# Mutating a minibinder against 5-hydroxyisourate hydrolase

The target, 5-hydroxyisourate hydrolase: MTQGYLTTHVLDTASGQPAGGMAISLYRLEGENRTKLAQVSTNTDGRTDTPILPKGECVPGTYELVFETGAYLDRIGVPAEEPRFLDHIPIRFGISDKEAHYHVPLLLSPFGFSTYRGS

The starting binder, 65 residues long: GRYRIEPNRFPIERNDPERFLVELERMYSEHMPGVEMLGYRIEPVPGDPDRVTVVATIRRRLDNQ

Modelled complex:
Amino acid sequence: MTQGYLTTHVLDTASGQPAGGMAISLYRLEGENRTKLAQVSTNTDGRTDTPILPKGECVPGTYELVFETGAYLDRIGVPAEEPRFLDHIPIRFGISDKEAHYHVPLLLSPFGFSTYRGS
Amino acid sequence: GRYRIEPNRFPIERNDPERFLVELERMYSEHMPGVEMLGYRIEPVPGDPDRVTVVATIRRRLDNQ
């Protein structure tokens, strides 16, 4: 029996390297409720050491990853406007297959970002 | 003006290079004036068959730096 899980990966496209040490929070959305399921930091490869949503915990529903991009940019010395254009990046998505792997990477620059469903 | 040619190295999932490159090129063109992607290559990650490294060769303008 295959168990689904959720992973993420952050790449800093402006500096040309993985974004290490970035805090990421995961939430589940149910109606008006927003429940925090996890908070981790990326490792030096820009990934989490274990899936941010472990195998067997993929309940179909609406989820949100929140990347603390402003704090990361502050730490590596990127000058900030006031307020910073990208301080937090939320990515809301659906999990419909409790047995599937979902991979949601973030490609980051100070004034833009991209995501896609990877492998 | 001066330019610097340098590699940017992005380890990614082995099956993701085509989608990653589309998004990477868009990020350079839309958000990083003075940076041009000249080409790329894909390298294996030693000891990790599930990943590859995309090595993007970029030219970065250093004018007024």

The site on the target spans several strands and their neighboring loops. It offers nonpolar side chains at L11, L107 and L108, a loop running from T13 to S15, a polar patch at R47 and H103, and a tail from Y116 to S119. The binder meets it mainly with its first strand and its helix.

All structures and binding outcomes here come from computational prediction, not from measurement. Each candidate is made from, and compared with, the best design so far, called the reference.

## E23→T

In the binder's helix, E23 hydrogen-bonds to the target's S114 and lies against Y116. Threonine here is predicted to diminish binding.

T23 touches the target's L107 and Y116 but makes no bond to S114, probably because it is too short. The binder's H31 also loses its contact with the target's F111. The starting design remains the reference.

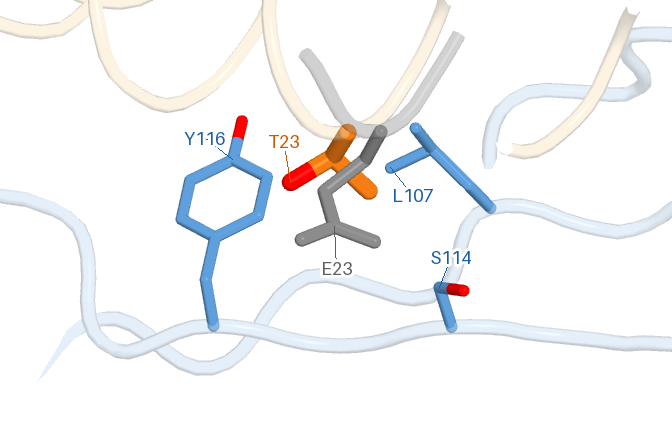
E23→T, with the old side chain in gray, the new one in orange, and target residues L107, S114 and Y116 in blue. The close-ups each come from a single predicted structure, whose polar contacts are dashed; some don't hold up in repeat predictions, and the text doesn't count them.

## E36→A

E36, on the binder's second strand, has no consistent contact with the target. The mutation to alanine is computed to be favorable, and this candidate becomes the reference.

A36 does not engage the target either, and the binder's H31 gives up its hydrogen bond and packing with the target's F111. The contacts do not explain the gain.

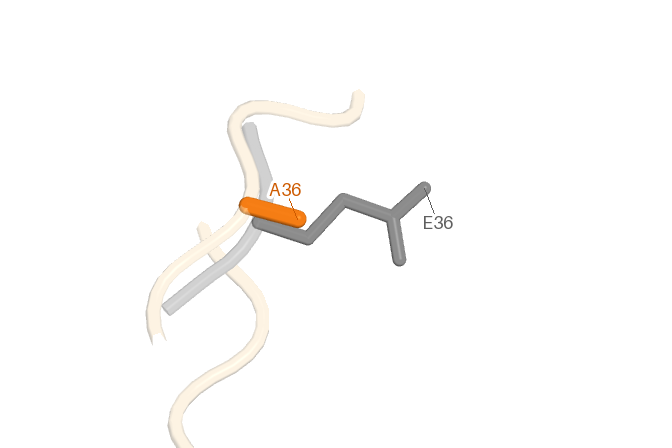
E36→A, with no target residue near enough to be drawn.

## M27→F

The binder's M27 reaches from the helix across the target's L107, L108, S109, G112, F113 and S114. With phenylalanine, predicted affinity decreases sharply.

The candidate cannot be placed reliably on the target. A plausible reason is that flexible methionine follows this surface in a way that a broad, rigid ring cannot.

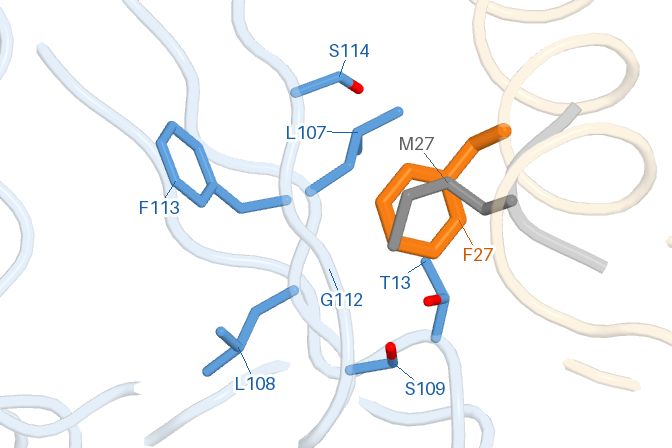
M27→F among target residues T13, L107 to S109 and G112 to S114.

## L24→N

L24, also in the binder's helix, rests against the target's T13. Asparagine is predicted to impair binding severely.

No trustworthy arrangement of the complex emerges. Asparagine is close to leucine in size, so polarity is the likelier problem: an amide is costly to bury without hydrogen-bond partners.

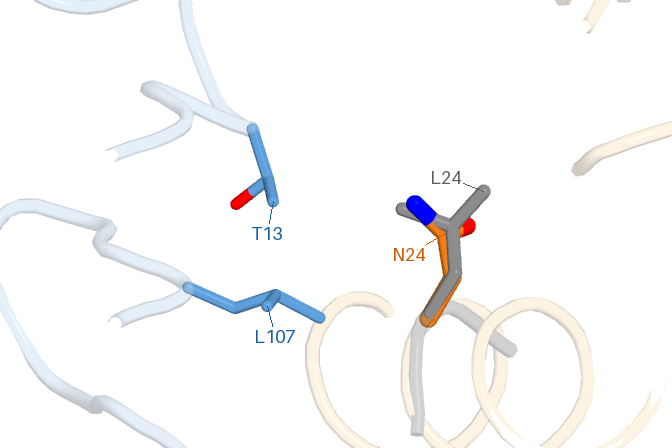
L24→N, laid onto the reference pose, beside target residues T13 and L107.

## Y28→L

One helical turn along, the binder's Y28 also contacts the target's T13. Predicted binding is much weaker with leucine.

L28 makes no lasting contact with the target. The binder's F10 loses the target's T13, while the binder's M27 picks it up and leaves the target's L108 and G112. The tyrosine ring may therefore help organize the packing around it.

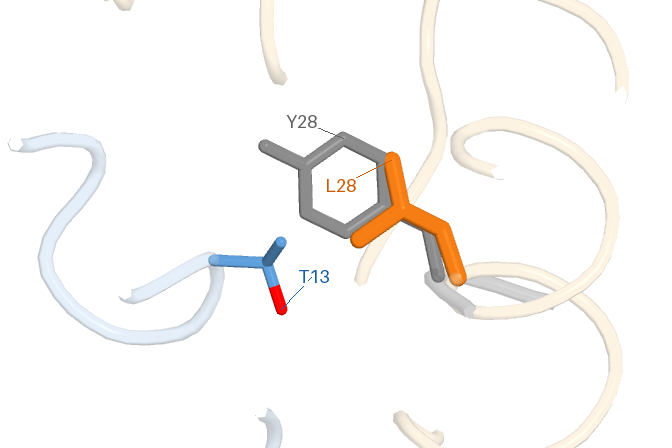
Y28→L next to target residue T13.

## E13→L

On the binder's first strand, E13 forms a salt bridge with the target's R47 and a hydrogen bond with H103. Leucine is computed to be highly unfavorable.

The modelled complex is too uncertain to show new contacts. Leucine can neither pair with a charge nor accept a hydrogen bond through its side chain, so the binder presumably loses a polar anchor.

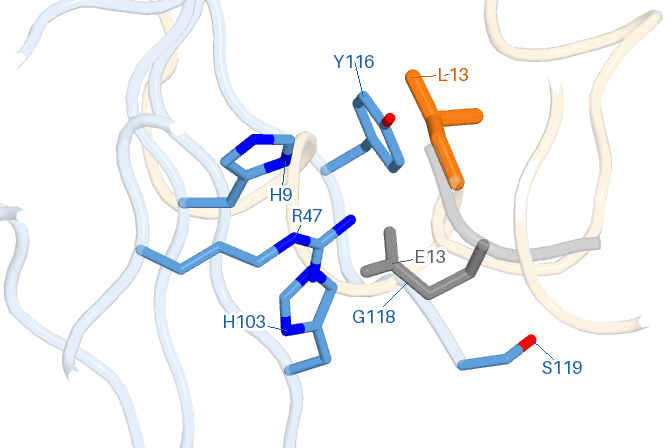
E13→L, superimposed on the reference pose, with target residues including H9, R47 and H103.

## R19→P

R19, in the binder's helix, lies against the target's Y116 and hydrogen-bonds to the backbone of R117. Proline is predicted to diminish binding greatly.

P19 still touches Y116, but the bond to R117 is gone. The binder's D16 also loses a hydrogen bond to the target's S119, and the binder's E13 stops packing against the target's H103. Proline lacks a backbone NH and may distort the helix, which would explain why its neighbors suffer.

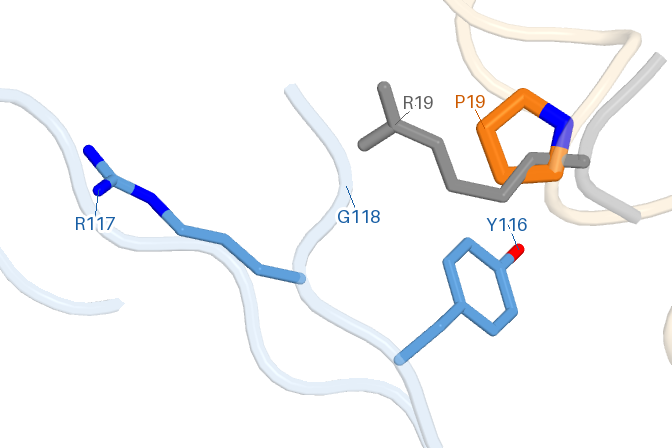
R19→P beside target residues Y116, R117 and G118.

## N15→T

N15 sits in the loop before the binder's helix and only grazes the target's S119. With threonine, predicted affinity decreases steeply.

T15 gains hydrogen bonds to S119, including its backbone, but the binder's E13 loses its hold on the target's H103. The new bonds seem to come at the price of a more valuable interaction, so a mutation has to be judged across the whole interface.

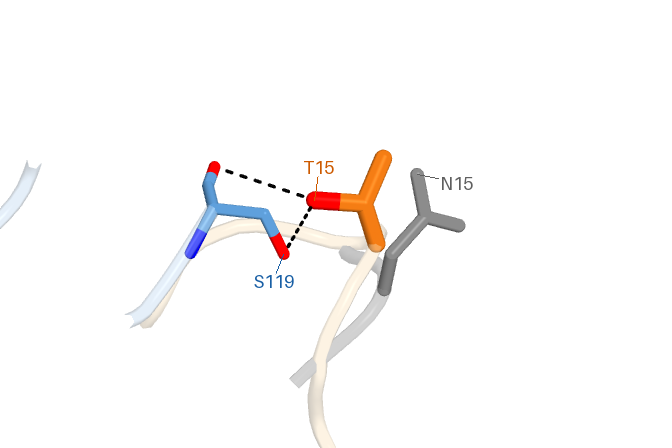
N15→T near target residue S119.

## Y28→R

This candidate puts arginine in place of the binder's Y28, which leans on the target's T13. Predicted binding is far weaker.

The binder's position on the target is left unresolved. Since nonpolar leucine and charged arginine both fare poorly, the position probably needs something more specific to tyrosine, such as its flat ring or its hydroxyl.

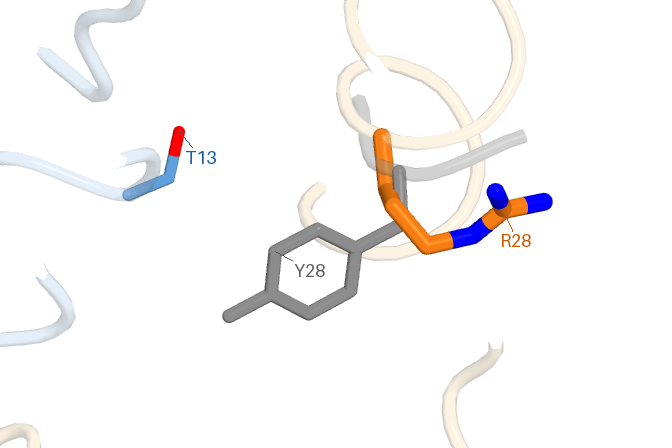
Y28→R, laid onto the reference pose, with target residue T13.

## H31→L

Near the end of the binder's helix, H31 sits against the target's G112. Leucine is predicted to impair binding substantially.

L31 keeps that contact, but the binder's M27 trades the target's G112 for T13, and the binder's E13 loses its hydrogen bond to the target's H103. Leucine may change how the whole binder sits, though the local contacts alone do not explain so large a loss.

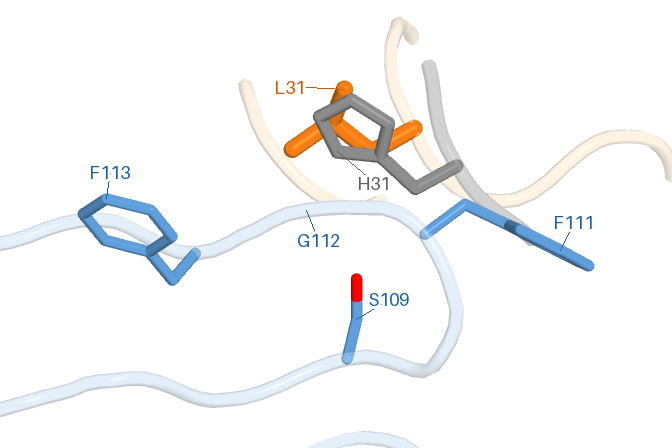
H31→L with target residues S109, F111, G112 and F113.

## F10→N

From the binder's first strand, F10 covers the target's L11, T13 and G16. The change to asparagine is computed to be strongly unfavorable.

There is no dependable model of the bound candidate. A small polar amide is probably a poor substitute for a ring that shields a broad, largely nonpolar patch from water.

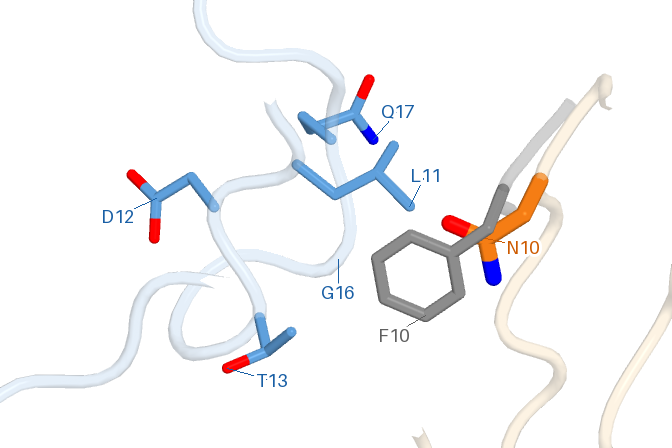
F10→N facing target residues L11, D12, T13, G16 and Q17.

## E13→D

Aspartate keeps the charge of the binder's E13, the partner of the target's R47 and H103, on a side chain one carbon shorter. Predicted affinity decreases markedly.

D13 retains the salt bridge but no longer contacts H103, and the binder's F20 parts from the target's Y116. Taken with the leucine result, this suggests that the position needs glutamate's reach as well as its charge.

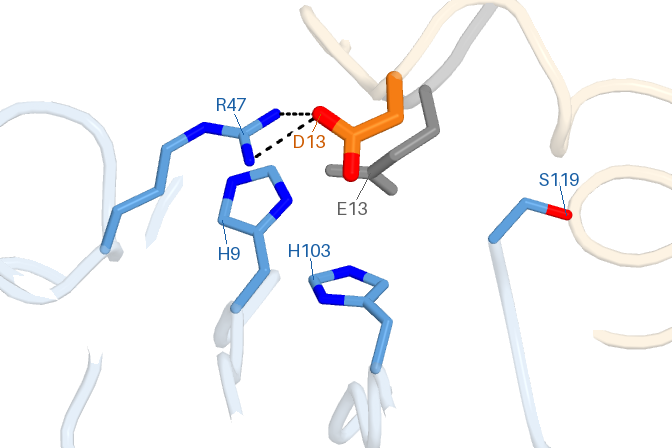
E13→D with target residues H9, R47, H103 and S119.

## R9→M

R9, on the binder's first strand, makes only glancing contact with the target's G16, Q17 and P18. Methionine is predicted to diminish binding by a wide margin.

M9 forms a backbone-to-backbone hydrogen bond with G16, and the binder's F10 gains contact with the target's Q17. These additions leave the loss unexplained, and they show that extra contacts need not mean stronger predicted binding.

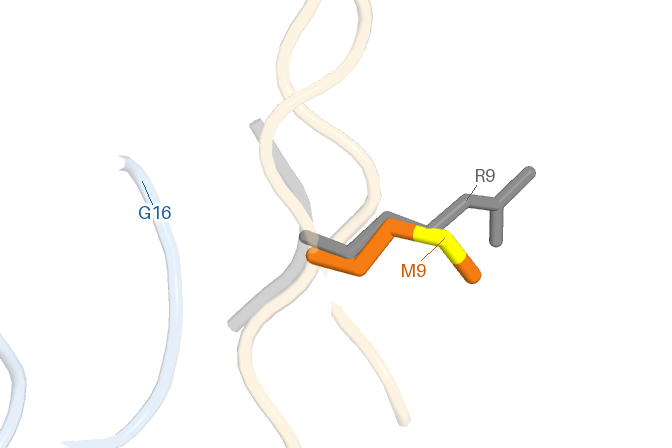
R9→M beside target residue G16.

## D16→Q

At the start of the binder's helix, D16 nestles against the target's Y116, G118 and S119 and hydrogen-bonds to S119. With glutamine, predicted binding is much weaker.

Q16 has no stable contact with the target. The binder's E13 and F20 also lose the target's H103 and Y116, respectively. A longer, neutral side chain appears unable to hold the target's tail in place.

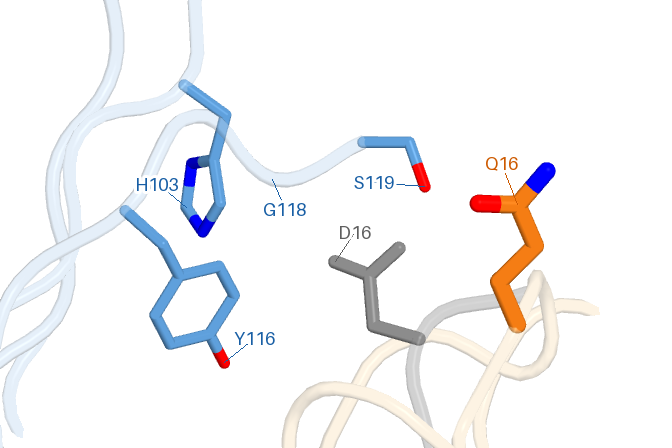
D16→Q with target residues H103, Y116, G118 and S119.

## N8→F

N8, on the binder's first strand, touches the target's G16. Phenylalanine is predicted to boost binding, and it joins A36 in the new reference.

F8 extends over the target's A14, S15 and G16. These small residues leave the loop's backbone accessible, which likely suits a flat ring. The gain comes even though the binder's F20 and M27 lose contact with the target's Y116 and G112, respectively.

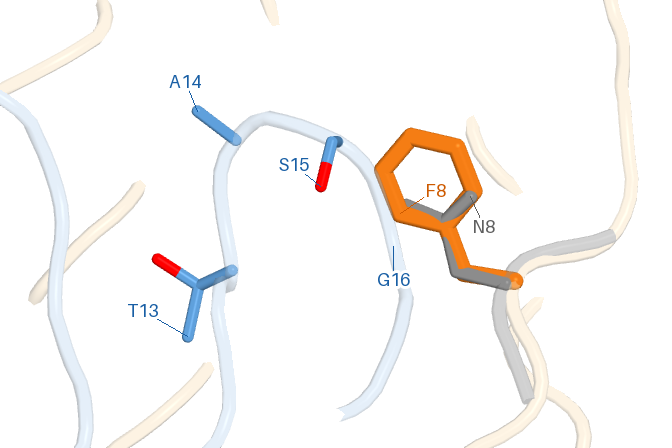
N8→F alongside target residues T13, A14, S15 and G16.

## D16→N

In the new reference, the binder's D16 contacts the target's G118 and hydrogen-bonds to S119. Asparagine, similar in shape but uncharged, is computed to be very unfavorable.

N16 merely brushes S119, and the hydrogen bonds vanish, although the binder's M27 regains the target's G112. With glutamine also disfavored, the carboxylate itself seems to be what matters.

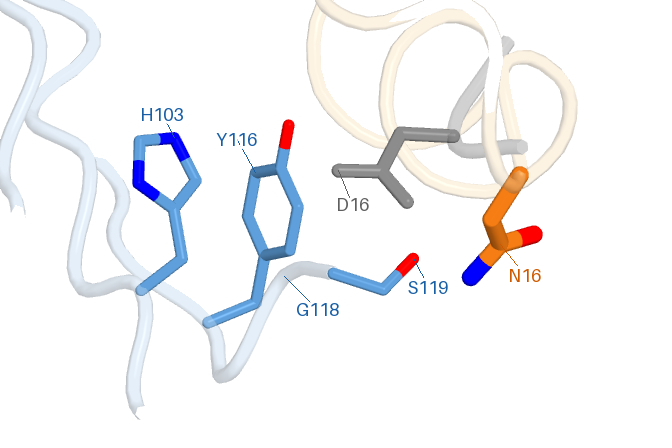
D16→N near target residues H103, Y116, G118 and S119.

## R19→I

The binder's R19 now contacts only Y116 on the target. With isoleucine, predicted affinity increases, and the mutation is carried forward with F8 and A36.

I19 lies against the same tyrosine, and no other contacts change. A compact nonpolar side chain may suit the aromatic ring better than a long, charged one. Unlike proline, isoleucine also preserves the backbone NH.

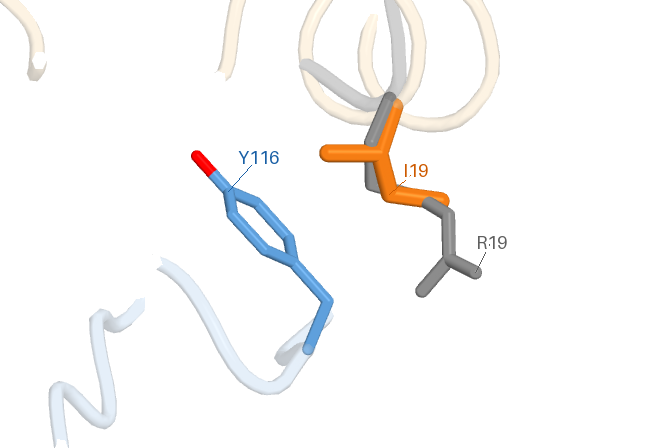
R19→I next to target residue Y116.

## M27→V

The binder's M27 here spans the target's T13, L107, L108, S109, F113 and S114. Valine leaves predicted binding about the same, and the reference keeps methionine.

V27 touches only S114, so much of methionine's reach appears dispensable. Set beside the phenylalanine result, this suggests that the position tolerates a smaller side chain more readily than a bulkier one.

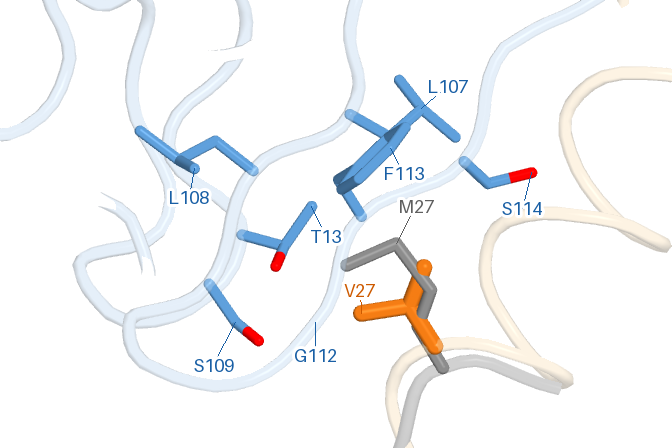
M27→V among target residues T13, L107 to S109 and G112 to S114.

## The final design: N8→F/R19→I/E36→A

The best design overall: GRYRIEPFRFPIERNDPEIFLVELERMYSEHMPGVAMLGYRIEPVPGDPDRVTVVATIRRRLDNQ

Its predicted binding is far stronger than that of the starting binder, and its interface is modelled with confidence.

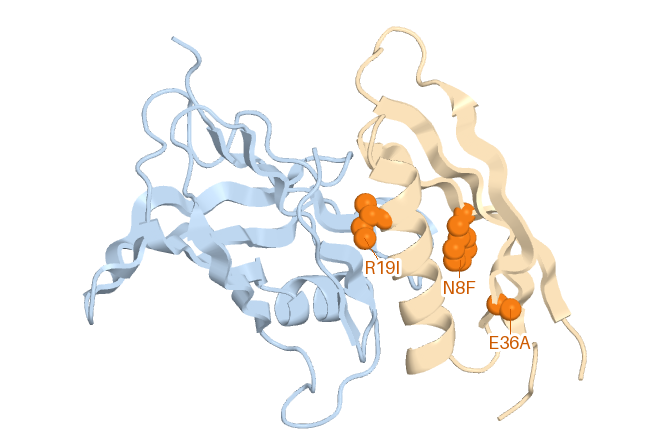
The whole final complex, with the target in pale blue, the binder in pale orange, and the side chains changed by N8→F/R19→I/E36→A as orange spheres.

## What this target wants from a binder

The predictions favor aromatic and nonpolar cover for the target's stretch from L11 to G16. The binder supplies it with phenylalanines at positions 8 and 10, leucine at 24 and tyrosine at 28, which in the final model also hydrogen-bonds to the backbone of the target's T13.

They also favor acidic side chains in specific places. Binder position 13 calls for glutamate, long enough to reach both R47 and H103 on the target, and position 16 for aspartate, which holds the target's S119. Along the helix, the preferred residues are isoleucine at 19 against the target's Y116, glutamate at 23 for the target's S114, methionine or valine at 27, and histidine at 31. Outside the contact surface, alanine is favored over glutamate at 36, for no evident reason.

The predictions argue against small polar residues at binder positions 10 and 24, losing the tyrosine at 28, shortening or neutralizing the acids, proline in the helix, and a bulky ring at 27. They also favor keeping the binder's R9 and N15, lightly as these touch the target: the replacements tried add hydrogen bonds, yet are predicted to bind far more weakly.